Substitutions in a minibinder against bacterial ribulose-phosphate 3-epimerase

Our target was a bacterial ribulose-phosphate 3-epimerase: MKLSLSILNADFSSLLSHIEGLLDLVDYVHFDVMDGHFVPNLTFGPPFVNSLRGKLHLPFDIHLMIDRPSFYVPRFTVRPTDVITFHLEALDSPAETIETIRKLGCKVGISLRPRTPISTIFPFLDEIDWVLVMSVEPGFGGQEFLPQTLERLRALREKIGDRAISVAVDGGIGPHNVRAVLEAGADVVVVGAAIFRAANPREAALNLWKAAGHPKS

The starting minibinder was: MTQREQFREVVARAERGELTEDDLQVLIDGGEEAYERFALARKAAERNGDEEMLELLFEAIAEFVRRQ

All structures and effects on binding here were computed rather than measured, and they may be mistaken.

1. We begin with Lys43Leu/Glu55Gln. On binder helix 3, Lys43 formed a salt bridge with target Asp67 and a hydrogen bond to the backbone of target His37. Glu55, on helix 4, only grazed target Arg115. In this mutant, predicted binding was diminished, so the starting design remained the incumbent. The mutant could not be placed reliably on the target. Leucine can make neither of lysine's polar interactions, a plausible cost, although the substitution at 55 may have contributed.

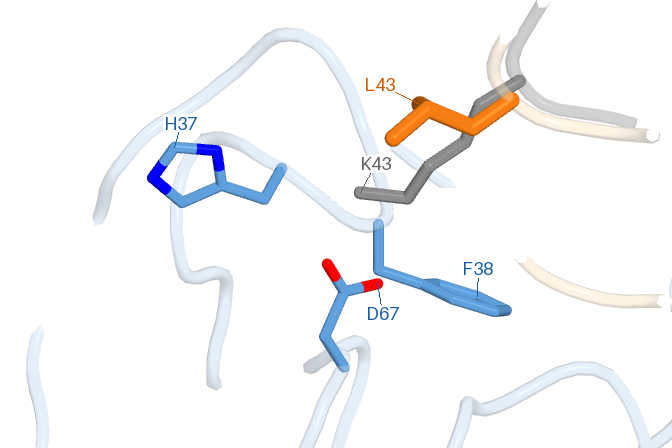
Lys43Leu overlaid on the earlier complex near target His37, Phe38 and Asp67, with the old side chain gray, the new one orange and target residues blue. Each close-up shows one of several predicted models, with close polar atoms joined by dashes; only those that persist from model to model count as bonds in the text.

2. Tyr35Ser/Lys43Leu replaced the same lysine together with binder Tyr35, which rested against target Ser93 and Pro94 from helix 3. The pair was likely a setback for predicted binding, and was dropped. No dependable structure of the complex emerged. Serine would cover much less surface than the aromatic ring, but both mutants so far shared Lys43Leu, so we cannot assign the loss to the tyrosine.

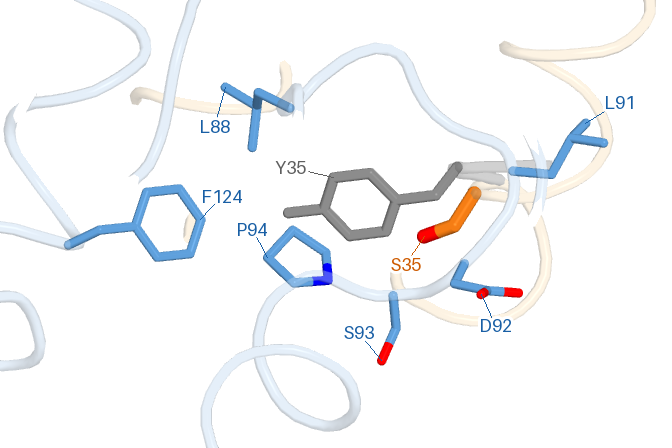
Tyr35Ser overlaid on the earlier complex, with target residues including Leu91, Ser93 and Pro94.

3. Phe58Tyr added a hydroxyl to a helix 4 ring that lay against target Arg115 and Thr116. This binder was expected to hold the target about as avidly as the incumbent, which stayed in place. The new contacts were uncertain. Presumably the two rings were close to interchangeable in this setting.

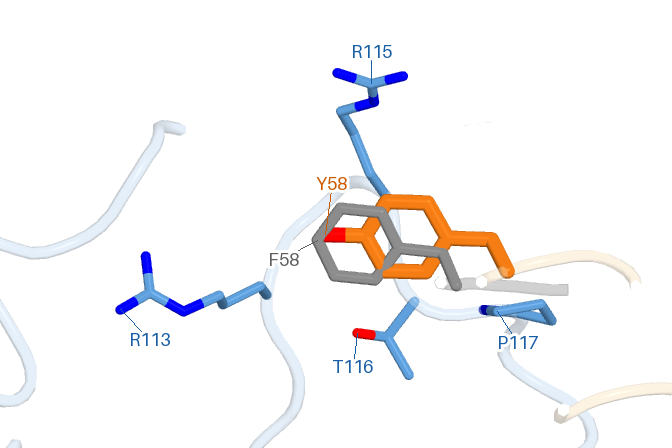
Phe58Tyr beside target Arg113, Arg115, Thr116 and Pro117.

4. Glu32Pro/Phe58Tyr combined that tyrosine with a change near the start of helix 3, where binder Glu32 touched target Ser93 and hydrogen-bonded to it. Predicted binding was greatly enhanced, and this mutant became the incumbent. Pro32 only brushed Ser93, while Tyr58 lay against target Arg115 and Thr116 as phenylalanine had. Since Phe58Tyr alone had changed little, the comparison pointed to the proline, either by itself or in concert with the tyrosine. Proline often suits the first turn of a helix, so it may have steadied the backbone enough to outweigh the lost hydrogen bond.

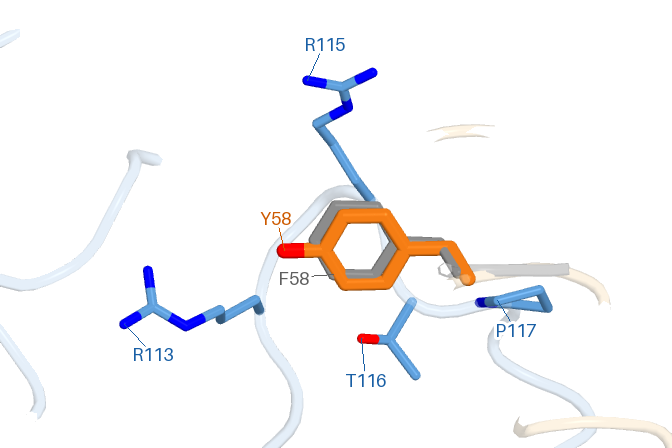
The Phe58Tyr substitution of the double mutant, with target Arg113, Arg115, Thr116 and Pro117.

5. Next came Arg42Ala/Leu54Ile. Binder Arg42, on helix 3, sat near the like charge of target Arg113, and Leu54, on helix 4, leaned on target Arg115. By prediction, this was likely a major setback, and neither substitution was kept. There was no trustworthy bound structure to inspect. You might have expected relief from charge repulsion, but any such benefit was apparently outweighed, perhaps by losing the long arginine side chain or by putting a beta-branched residue into a helix.

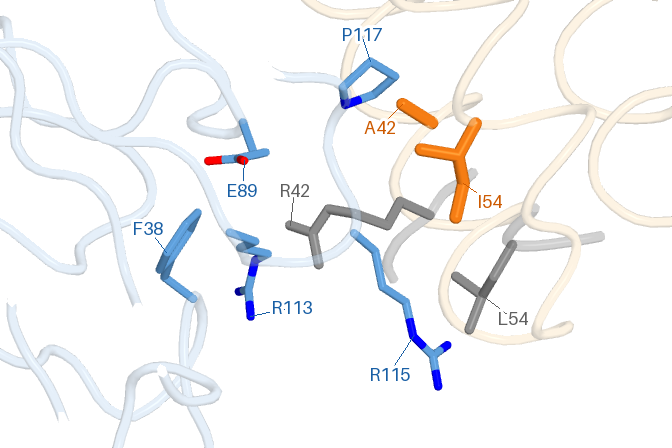
Arg42Ala/Leu54Ile with target Phe38, Glu89, Arg113, Arg115 and Pro117.

6. Glu36Lys/Glu51Asp altered acidic residues on both of these helices. Binder Glu36 formed a salt bridge with target Arg68 and lay against Leu91, while binder Glu51 paired with target Arg115. The mutant was expected to bind far less avidly than the incumbent. Its placement was unresolved, but lysine would bring a positive charge toward Arg68, and the shorter aspartate might struggle to reach Arg115. Either could have mattered.

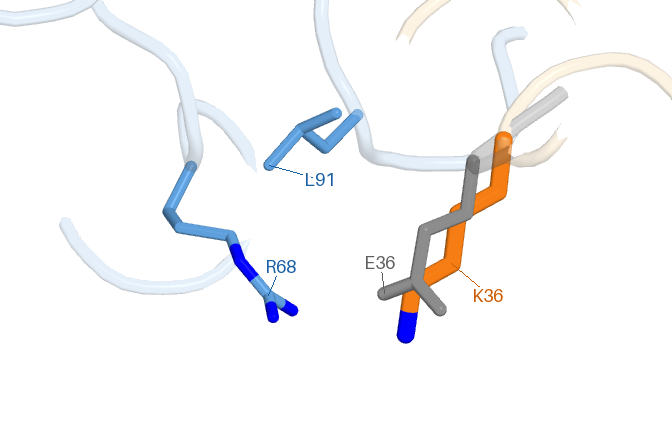
Glu36Lys beside target Arg68 and Leu91.

7. Glu36Phe changed only the glutamate that met target Arg68 and Leu91. Modelled binding was sharply diminished, and the incumbent stood. The new contacts could not be established, but this time the effect belonged to a single position. A phenyl ring could in principle sit against leucine, yet it cannot form a salt bridge, and it may also have been too bulky here.

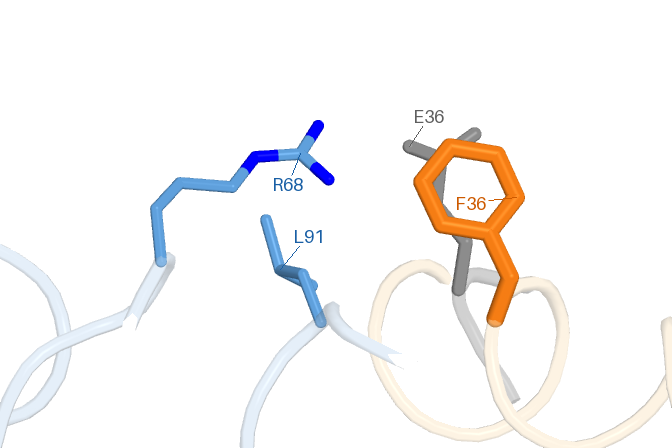
Glu36Phe beside target Arg68 and Leu91.

8. Glu51Ala/Glu59Pro fell entirely within binder helix 4, where Glu51 made its salt bridge to target Arg115 and Glu59 skimmed target Pro117. The computation marked it as a likely severe setback, so it was set aside. No reliable arrangement of the two proteins was found. Alanine cannot pair with arginine, and a proline in mid-helix, unlike one in the first turn, interrupts backbone hydrogen bonding. These possible costs could not be separated.

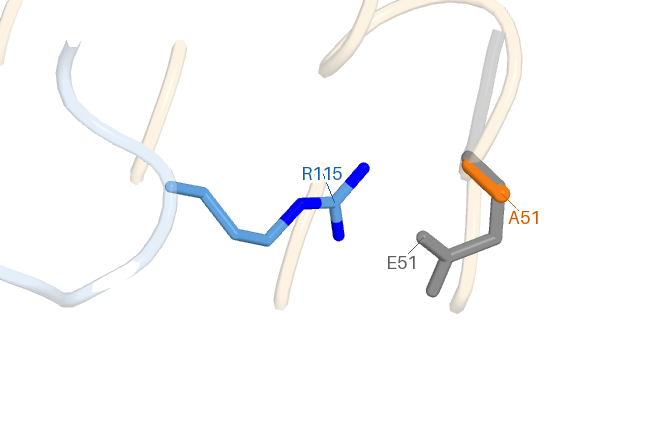
Glu51Ala overlaid on the earlier complex, next to target Arg115.

9. Val10Ile/Val65Ile enlarged each of two valines by one carbon. Binder Val10, in helix 1, had no lasting contact with the target, whereas Val65, late in helix 4, nestled against target Thr120, Pro123 and Phe124. This binder was predicted to bind much less avidly than the incumbent, and its position on the target was unclear. The fit at 65 may have been too snug for isoleucine, or the change at 10 may have disturbed the binder's own fold.

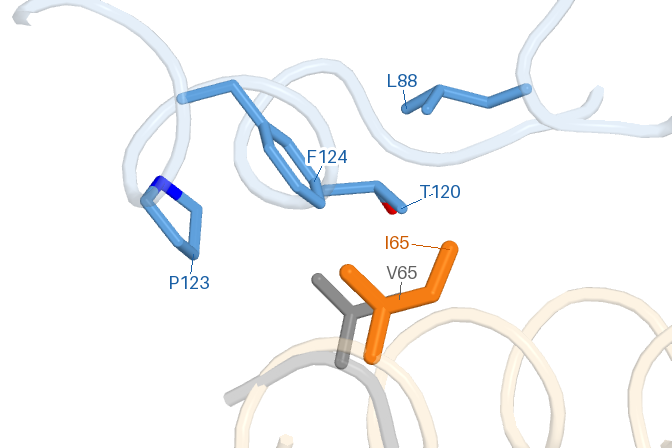
Val65Ile among target Leu88, Thr120, Pro123 and Phe124.

10. Glu55Met replaced the helix 4 glutamate that had only a glancing contact with target Arg115. Predicted binding was greatly diminished, and glutamate was retained. No dependable complex was obtained, and so light an original contact did not explain so large an effect. One possibility is that negative charge near Arg115 helped even without a direct salt bridge.

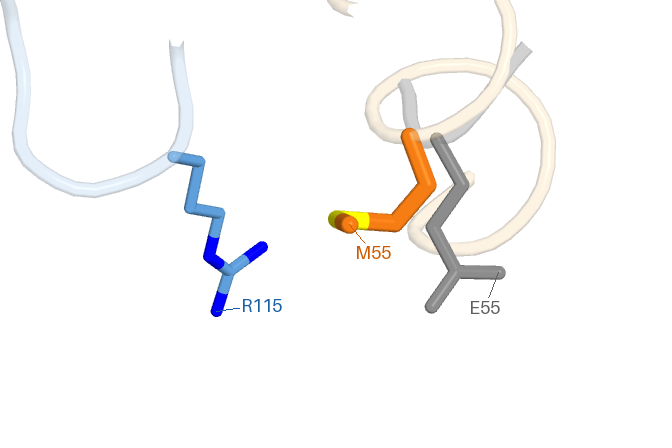
Glu55Met next to target Arg115.

11. Ile61Phe/Arg66Ala took us toward the end of helix 4. Binder Ile61 just reached target Thr120, and Arg66 had no persistent partner on the target. The pair was likely a large improvement in predicted binding, and it became the incumbent. Phe61 settled against target Leu88, Glu89, Thr116 and Thr120, while Ala66 lightly touched Pro123. Elsewhere, binder Arg42 was no longer close to target Arg113, and instead lay against Glu89 and hydrogen-bonded to its backbone. The larger ring plausibly filled space that isoleucine had left open, although neither substitution was tested alone.

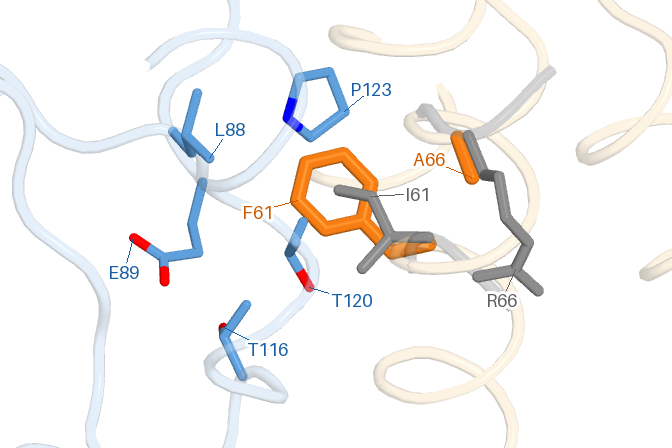
Ile61Phe/Arg66Ala with target Leu88, Glu89, Thr116, Thr120 and Pro123.

12. Glu55Asp shortened a binder side chain that by now had no regular contact with the target. The mutant was expected to bind about as avidly as the incumbent, and was not carried forward. Asp55 formed a salt bridge with target Arg115, and the backbone of binder Glu51 gained a hydrogen bond to that arginine. The added interactions brought no clear benefit, perhaps because they replaced favorable ones with water. Taken with the methionine and, less cleanly, the glutamine, this suggested that charge mattered more than length at 55.

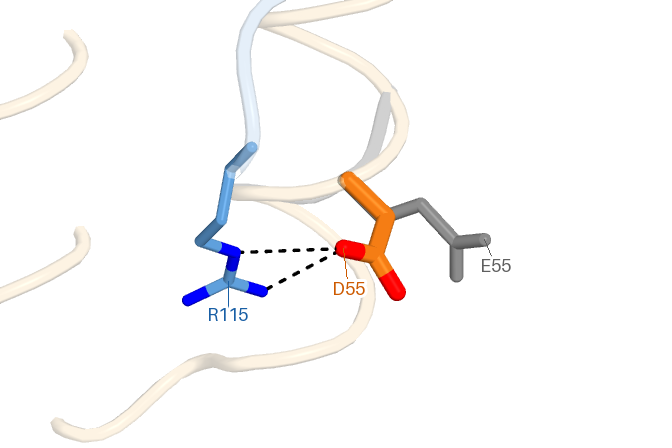
Glu55Asp next to target Arg115.

13. We turn to Glu36Asp/Ala62Asp. In the incumbent, Glu36 paired with target Arg68, rested on Leu91 and shared a backbone-to-backbone hydrogen bond with that leucine. Ala62, on binder helix 4, sat against target Pro117 and Thr120. Computed binding was strongly diminished, and the mutant was dropped. Asp36 still touched Leu91 but lost both polar interactions. Asp62 kept its neighbors and added hydrogen bonds to target Ser119 and Thr120, including the latter's backbone. The shorter acid at 36 probably fell short of Arg68, and confining a charge at 62 may have cost more than its new bonds repaid.

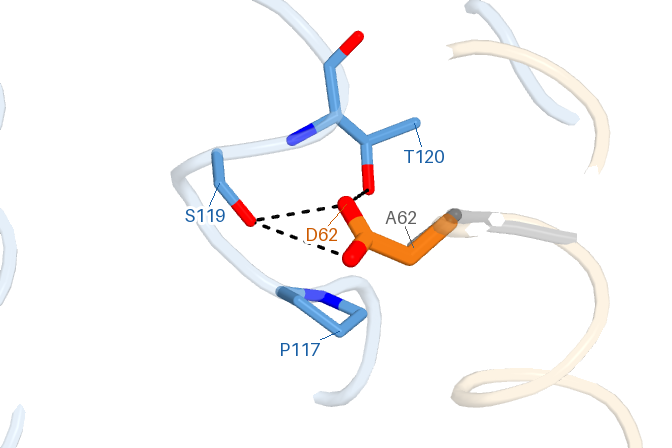
Ala62Asp beside target Pro117, Ser119 and Thr120.

14. Arg37Ala trimmed a helix 3 residue that made no sustained contact with the target. It was likely an improvement in predicted binding, and this mutant took over as the incumbent. Ala37 did not engage the target either, so the contacts offered no explanation. Alanine may have stabilized the helix, or removing a positive charge beside binder Glu36 may have eased the approach to target Arg68.

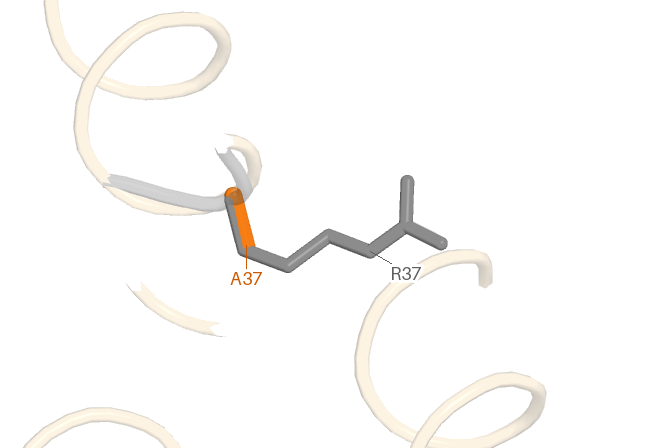
Arg37Ala, with no target residue near enough to be drawn.

15. Arg42Tyr/Lys43Thr replaced adjacent basic residues on binder helix 3. Arg42 lay against target Glu89 and bonded to its backbone, while Lys43 held target Asp67 and the backbone of His37. The prediction made this a likely heavy setback, and the incumbent stayed. The complex could not be modelled with any certainty. Both substitutions removed positive charge near acidic target residues, and threonine lacks lysine's reach, so lost polar contacts were a reasonable explanation.

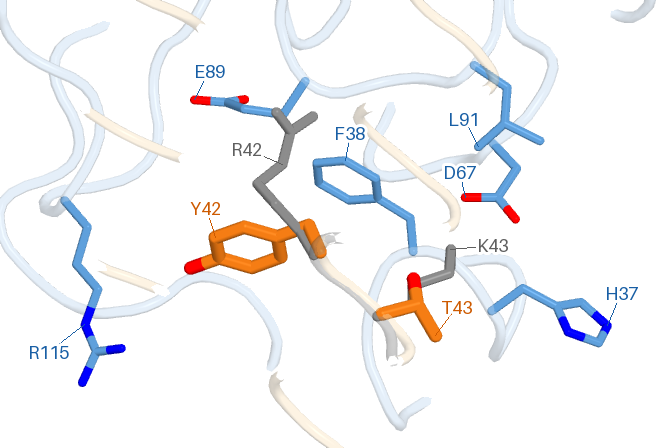
Arg42Tyr/Lys43Thr overlaid on the earlier complex, with target residues including His37, Asp67 and Glu89.

16. Glu36Leu put an aliphatic side chain in place of the binder glutamate that engaged target Arg68 and Leu91. Predicted binding was diminished, so the incumbent was kept. Leu36 still rested against Leu91, but the salt bridge and the backbone hydrogen bond were gone. In keeping with the lysine, phenylalanine and aspartate mutants, this suggested that the position needed both the charge and the reach of glutamate.

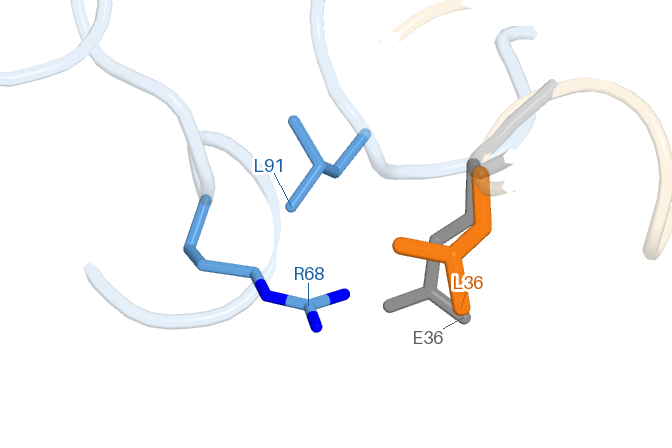
Glu36Leu beside target Arg68 and Leu91.

The best design in the series was therefore mutant 14, carrying Glu32Pro/Arg37Ala/Phe58Tyr/Ile61Phe/Arg66Ala. It ranked far above the start in predicted binding, and its interface was modelled with confidence. Its sequence was: MTQREQFREVVARAERGELTEDDLQVLIDGGPEAYEAFALARKAAERNGDEEMLELLYEAFAEFVARQ

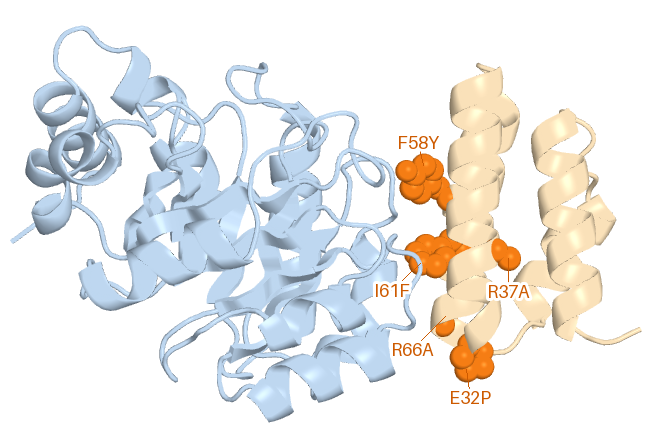
The whole final complex, with the target pale blue, the binder pale orange and side chains that differ from the start as orange spheres.

So what did this target want? On binder helix 3, the predictions most clearly favored glutamate at 36, facing target Arg68 and Leu91. Long basic side chains at 42 and 43 appeared to suit target Glu89, Asp67 and the His37 backbone, though that evidence came from double mutants. Binder Tyr35 and Ala39 covered target Ser93, Pro94 and Leu91. Proline at 32 and alanine at 37 were favored despite little or no contact.

On helix 4, the predictions favored designs with acids at 51 and 55, leucine at 54 and an aromatic ring at 58, all around target Arg115. Farther along, the favored arrangement was phenylalanine at 61 against target Leu88 and Thr120, a small alanine at 62 against Pro117, and valine at 65 against Thr120 and Phe124, with alanine at 66.

The predictions argued against replacing binder Glu36 or neutralizing position 55. More tentatively, because these changes came in pairs, they discouraged stripping the charges at 42, 43 or 51, putting proline in the middle of helix 4, placing an acid at 62, and adding bulk at 65.